Mutations in a nanobody designed against a Coriobacteriales Tat pathway signal sequence domain protein

The target is a Tat pathway signal sequence domain protein from Coriobacteriales: MGNLTRRNFVLGSLGVASMFGLAACGGNATTESQELSQEEMLEQAEELDLEAFHEMDSENEAKAKQEYDGKIFRCTAIIGDINPTYVRVGQVILGQFCNTLCVELSEDELASLSKEQEITVCGKFQYVQVESRLVDAFIVE

The starting nanobody, numbered sequentially along its chain, is: EVQLVESGGGLVQAGGSLRLFCAASGFTFSTAIFAWLRQAPGKRREWVAMIFTGGSTLYADSVKDRFTISRDNAKNTVSLQMNSLKPEDTAIYFCAAVVLVNPERGEYEDHWGQGTQVTVSS

Predicted structure:
Amino acid sequence: MGNLTRRNFVLGSLGVASMFGLAACGGNATTESQELSQEEMLEQAEELDLEAFHEMDSENEAKAKQEYDGKIFRCTAIIGDINPTYVRVGQVILGQFCNTLCVELSEDELASLSKEQEITVCGKFQYVQVESRLVDAFIVE
Amino acid sequence: EVQLVESGGGLVQAGGSLRLFCAASGFTFSTAIFAWLRQAPGKRREWVAMIFTGGSTLYADSVKDRFTISRDNAKNTVSLQMNSLKPEDTAIYFCAAVVLVNPERGEYEDHWGQGTQVTVSS
Repeated sequence: MGNLTRRNFVLGSLGVASMFGLAACGGNATTESQELSQEEMLEQAEELDLEAFHEMDSENEAKAKQEYDGKIFRCTAIIGDINPTYVRVGQVILGQFCNTLCVELSEDELASLSKEQEITVCGKFQYVQVESRLVDAFIVE
Repeated sequence: EVQLVESGGGLVQAGGSLRLFCAASGFTFSTAIFAWLRQAPGKRREWVAMIFTGGSTLYADSVKDRFTISRDNAKNTVSLQMNSLKPEDTAIYFCAAVVLVNPERGEYEDHWGQGTQVTVSS
């Protein structure tokens, strides 16, 4: 008899694609690094599919960077290693912790975490060849 | 109903090779993640290899470069080629799958085969 494991996906904001594309007409000489509020980030966030990202990255790193870097994502994942400045999150698939991502959170947020629990976060994707991360990130209630 | 049936196990001398097969039925094969796990006598079941829907693979350090997982979407089979076998590879080998059962809710189920015995003699 197989073990039943349910993974519920939280749907991100419907129809929100890229946050950086929103300023096409406004190009007010502002760099695209303007700080967004947490509410604005949640409105723009797409759902991050960790498996899809890692499969694309294994196939073509340049394409994965082009498709993911700089976008705002909402991600539900399992907490792994908790470090002073970031937490590694990922999926547990048939007992294996894989498809990981680093999430930079505040000291207070990091101190509140427990390994192996589920977390939902929102942040800006920063592509890193070794291990990508969500920056400007926060825990979603 | 989901079924995973392993075959190809047996007795082999150290340094030899075996190929395990897993026949899958009762679900859409191409959308599932597959893995091989093993359980040696007196030990916990341990993860060996995984193959994702797009064909990317992941291996435990203990078998990297000796074992190869592959999938054949046309035949609905997953295989594990095991080369340079060692006595410590002796175990029951299980095929497992993560099957998408509700696309609208993103719900998956884990399924396991009954296992096939691999014995590596010195």

All structures and binding effects described here are computational predictions, not experimental measurements.

The first round pairs A35->P in the nanobody's CDR1 with F52->I in CDR2, and computed binding goes down. Originally, A35 grazes target L94, while the F52 ring rests against target E51, E55 and N99. The variant cannot be placed reliably on the target. Proline may disturb the backbone, or isoleucine may be a poor substitute for the flat ring, but the two effects cannot be separated.

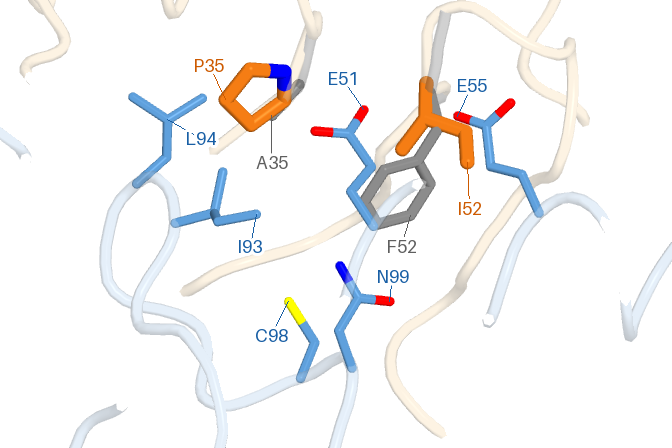
A35->P and F52->I overlaid on the earlier pose, with old side chains gray, new ones orange, and target E51, E55, I93, L94, C98 and N99 blue. The close-ups each come from a single predicted structure, whose polar contacts are dashed; only those that persist from model to model count as bonds in the text.

Returning to the starting design, the second round makes G106->Y in CDR3, and computed binding falls. The glycine makes only glancing contact with target R7 and F9, and the tyrosine variant has no dependable pose. The loop may need glycine's flexibility or lack room for a ring.

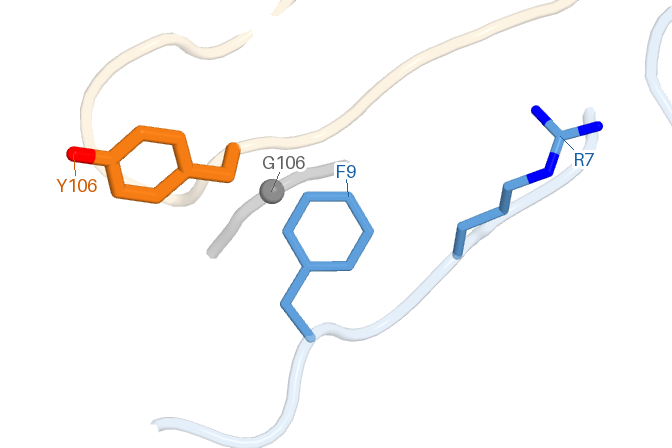
G106->Y overlaid on the earlier pose, beside target R7 and F9.

With F52->R in the third round, computed binding goes down relative to the start. Arginine might seem a natural partner for target E51 and E55, yet no well-defined complex emerges. This suggests that the site needs the packing surface of phenylalanine more than a complementary charge.

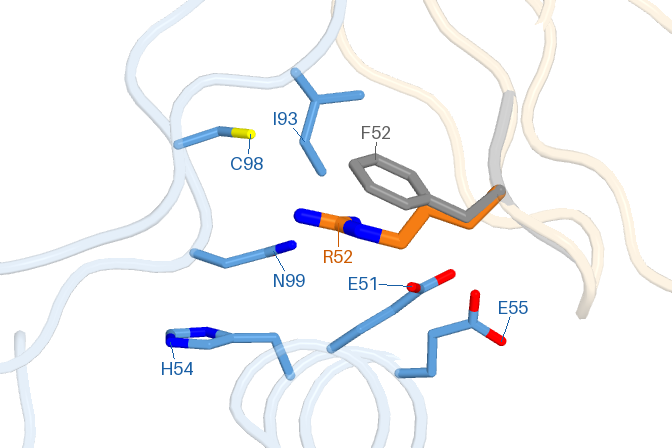
F52->R overlaid on the earlier pose, among target E51, H54, E55 and N99.

The fourth round introduces A96->D in CDR3, which lowers computed binding and leaves the starting design in place. Alanine sits against target L94, whereas the variant's placement is uncertain. Pressing a carboxylate against leucine would probably strip away its water without supplying a polar partner.

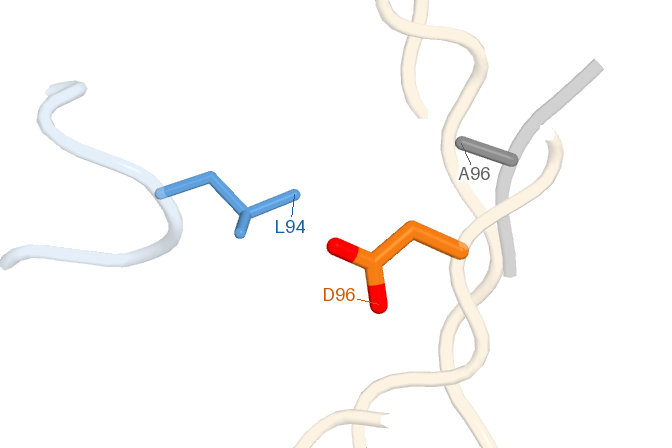
A96->D beside target L94.

In the fifth round, V98->E in CDR3 sends computed binding sharply up. Valine lies against target L94, and glutamate keeps that contact while adding a salt bridge to target R6. Its methylene groups plausibly serve the leucine while its charged tip reaches the arginine. This variant becomes the best design so far.

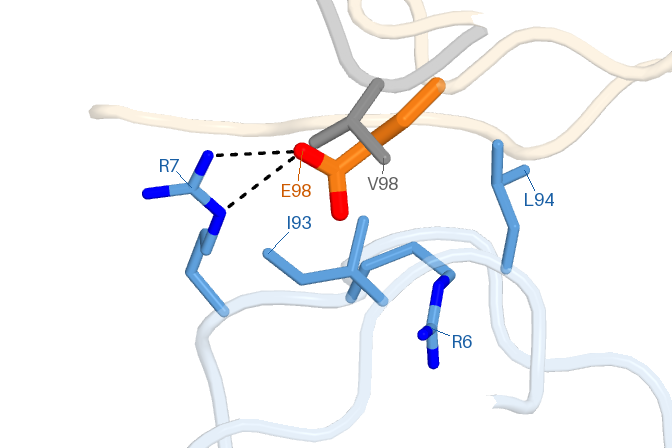
V98->E with target R6, R7, I93 and L94.

The sixth round adds E107->L in CDR3, and computed binding holds steady. E107 pairs with target R6 in the starting design, but after V98->E it only brushes target T5. Leucine settles against R6, which loses its salt bridge to binder E98, while binder D110 gains a backbone hydrogen bond to target N3. These changes may offset one another, and the mutation is not kept.

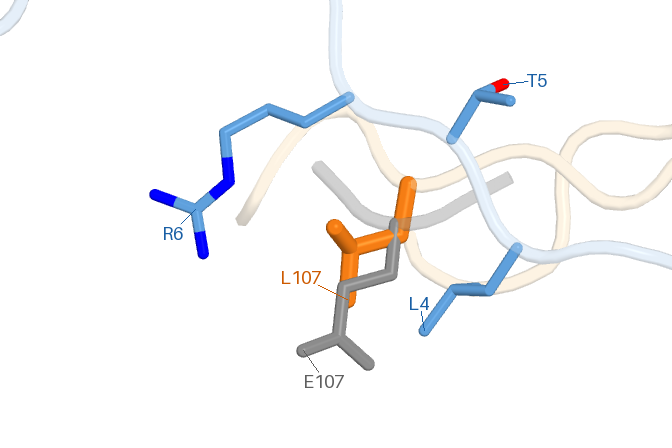
E107->L near target L4, T5 and R6.

F52->S, in the seventh round, takes computed binding far down. In the best design so far, the ring lies against target E51, C98 and N99, and with serine no credible pose is found. A small polar side chain probably leaves this surface uncovered.

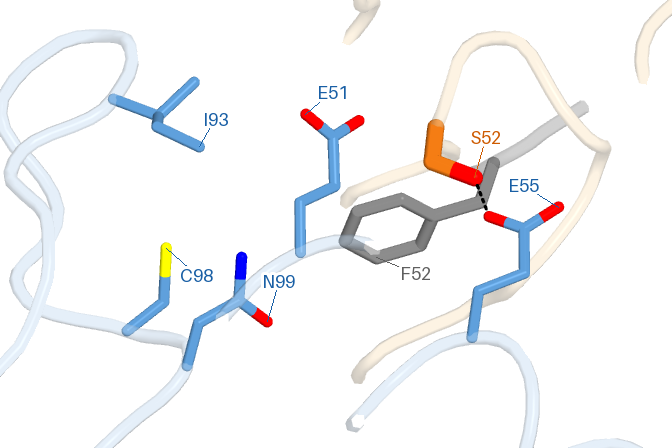
F52->S with target E51, I93, C98 and N99.

The eighth round tries E107->Q, leaving computed binding essentially unchanged. Glutamate skims target T5, and glutamine skims both L4 and T5. Binder Y108 and D110 gain backbone hydrogen bonds to target T5 and N3, respectively, and binder E109 meets N3, but binder E98 loses its bridge to target R6. This again looks like an even exchange, and E107 stays.

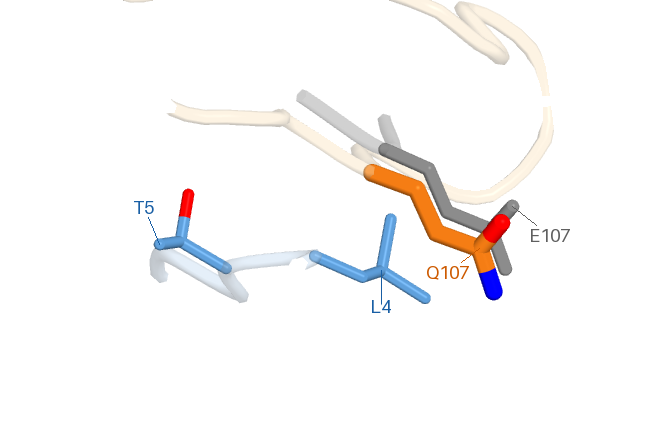
E107->Q beside target L4 and T5.

The ninth round combines T53->K and L58->I in CDR2, and computed binding goes up. Threonine scarcely reaches E51 and E55 on the target helix, whereas the longer, positive lysine forms a salt bridge with E51. At binder position 58, a light contact with target C98 becomes a light contact with Q96 and C98. The salt bridge is a plausible explanation, although neither mutation is tested alone. Both are carried into the best design so far.

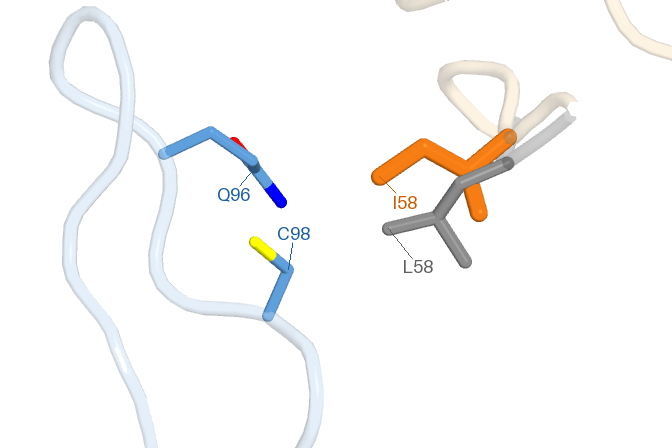
L58->I near target Q96 and C98.

When the tenth round makes I33->V in CDR1 together with F52->L, computed binding drops steeply. Valine preserves the contact with target I93, but leucine only grazes target N99, where phenylalanine covers E51, C98 and N99. Binder G54 and S56 also lose their hydrogen bonds to target E55. Extra packing by binder K53 and E98 apparently cannot compensate, and the pair is discarded.

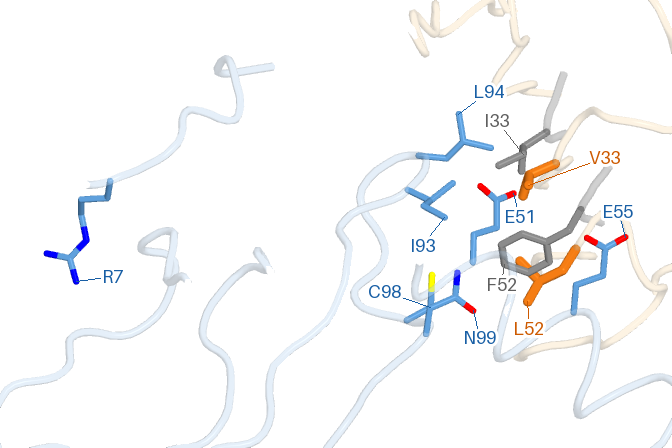
I33->V and F52->L among target E51, E55, I93, C98 and N99.

V101->I in CDR3, the eleventh round, leaves computed binding level. Valine has no lasting contact with the target, and isoleucine only just reaches target L4. The extra carbon seems too peripheral to matter and is not retained.

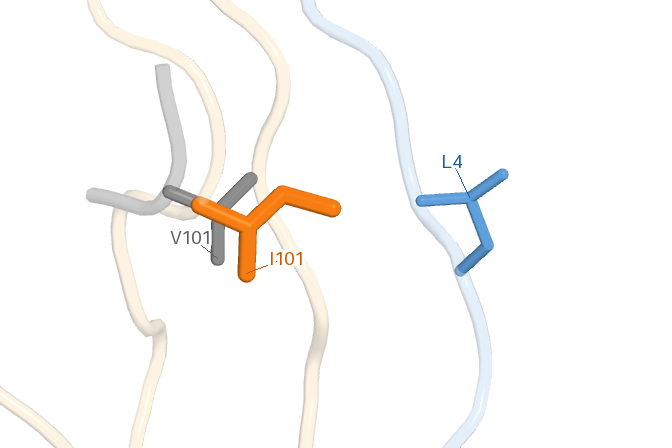
V101->I near target L4.

In the twelfth round, D110->N in CDR3 makes no appreciable difference to computed binding. Both residues rest against target L94, although the backbone hydrogen bond to target N3 disappears with asparagine. Neither that bond nor the negative charge appears essential when side-chain size is preserved. The design keeps D110.

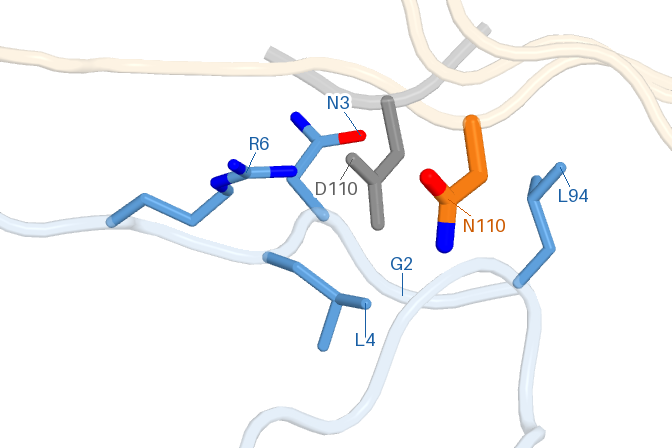
D110->N with target N3, R6 and L94.

The thirteenth round brings G54->K to CDR2, and computed binding stays about the same. The backbone hydrogen bond to target E55 survives, and lysine lies along that glutamate without forming a salt bridge, while binder E98 gains contact with target I93. The contacts do not explain why this added packing yields nothing, and glycine remains.

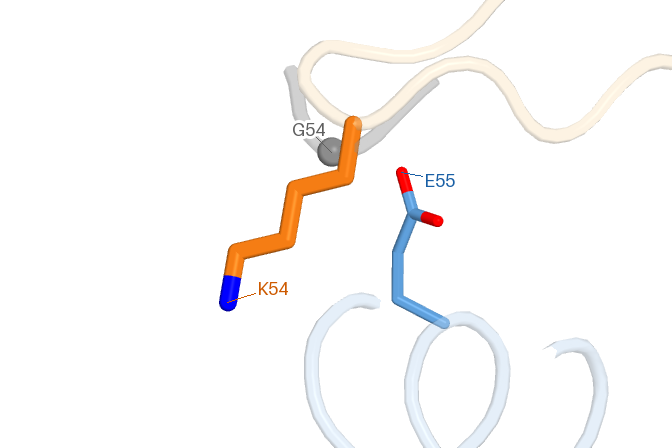
G54->K beside target E55.

E107->S and D110->Y come together in the fourteenth round, and computed binding goes down by a wide margin. Serine trades a faint contact with target T5 for one with L4. Tyrosine spreads over target L4, F9 and L94, but the backbone bond to target N3 is lost, as is the contact of binder A96 with L94. Since losing that bond is tolerated with asparagine, crowding by the ring is a possible cause, though serine's share is unknown. Neither mutation is kept.

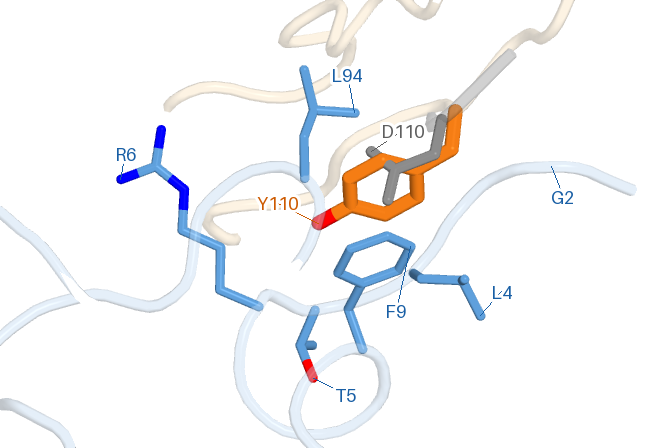
D110->Y with the earlier binder overlaid on the new pose, among target L4, F9 and L94.

The fifteenth round tests F52->L alone, and computed binding falls far below that of the best design so far. Close packing against target E51, C98 and N99 gives way to marginal contact with E55 and N99. The nanobody shifts, its S56 losing the hydrogen bond to target E55 and its A96 parting from target L94. Leucine is therefore enough to cause a large loss without I33->V, suggesting that the ring helps seat the whole binder.

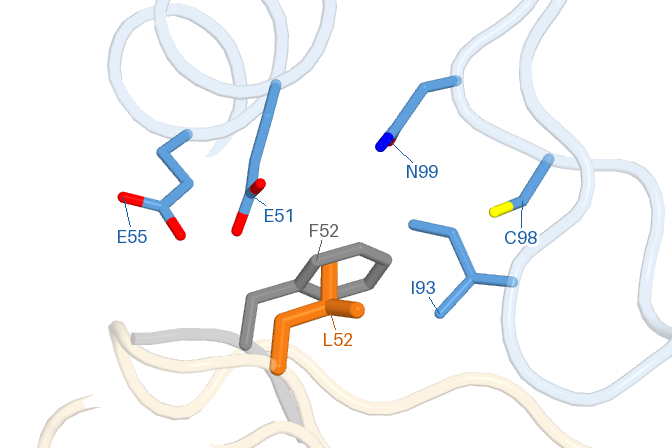
F52->L with target E51, E55, C98 and N99.

With S56->Y in CDR2, the sixteenth round, computed binding goes up. Serine offers a hydrogen bond to target E55, whereas tyrosine lies across H54, E55 and S58 of the target helix and hydrogen-bonds to target N99. Binder F52 exchanges target C98 for I93, and binder G54 loses its backbone bond to E55. Broader coverage of the helix, with a polar partner still in reach, probably outweighs the lost bonds, and the mutation is kept.

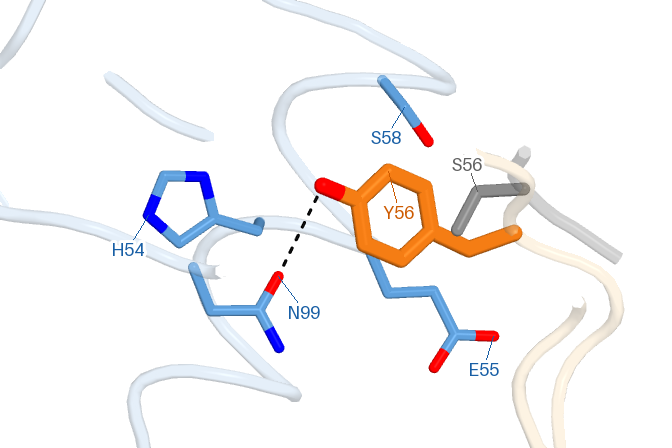
S56->Y with target H54, E55, S58 and N99.

The best design overall carries T53->K, S56->Y, L58->I and V98->E. Its computed binding is far above that of the start, and its interface is predicted with confidence.

Its sequence is: EVQLVESGGGLVQAGGSLRLFCAASGFTFSTAIFAWLRQAPGKRREWVAMIFKGGYTIYADSVKDRFTISRDNAKNTVSLQMNSLKPEDTAIYFCAAEVLVNPERGEYEDHWGQGTQVTVSS

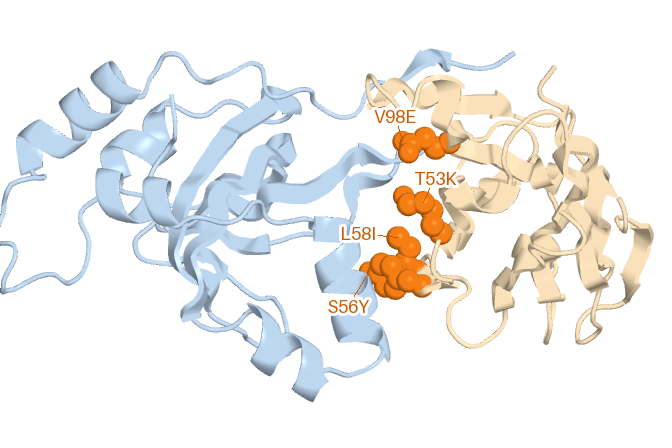
The final complex, with the target pale blue, the binder pale orange and the side chains that differ from the start shown as orange spheres.

The predictions favor a binder that surrounds target I93, L94 and Q96 with nonpolar side chains, here I33, W47, M50 and A96. Beside this patch, glutamate at binder position 98 gives the largest gain, probably because it combines packing with access to the target's arginines; in the final model its partner is R7 rather than R6. Binder Y108 and D110 hold target T5 and N3 through backbone hydrogen bonds, while the single mutations at binder positions 54, 101, 107 and 110 change little.

Against the target's acidic helix, the predictions favor phenylalanine at binder position 52 and tyrosine at 56. Lysine at 53, which pairs with target E51 despite lying close to the like-charged R7, is supported only together with isoleucine at 58. The changes to avoid are replacing binder F52 with an aliphatic, small polar or positive residue, placing aspartate at 96 or tyrosine at 106, and combining serine at 107 with tyrosine at 110.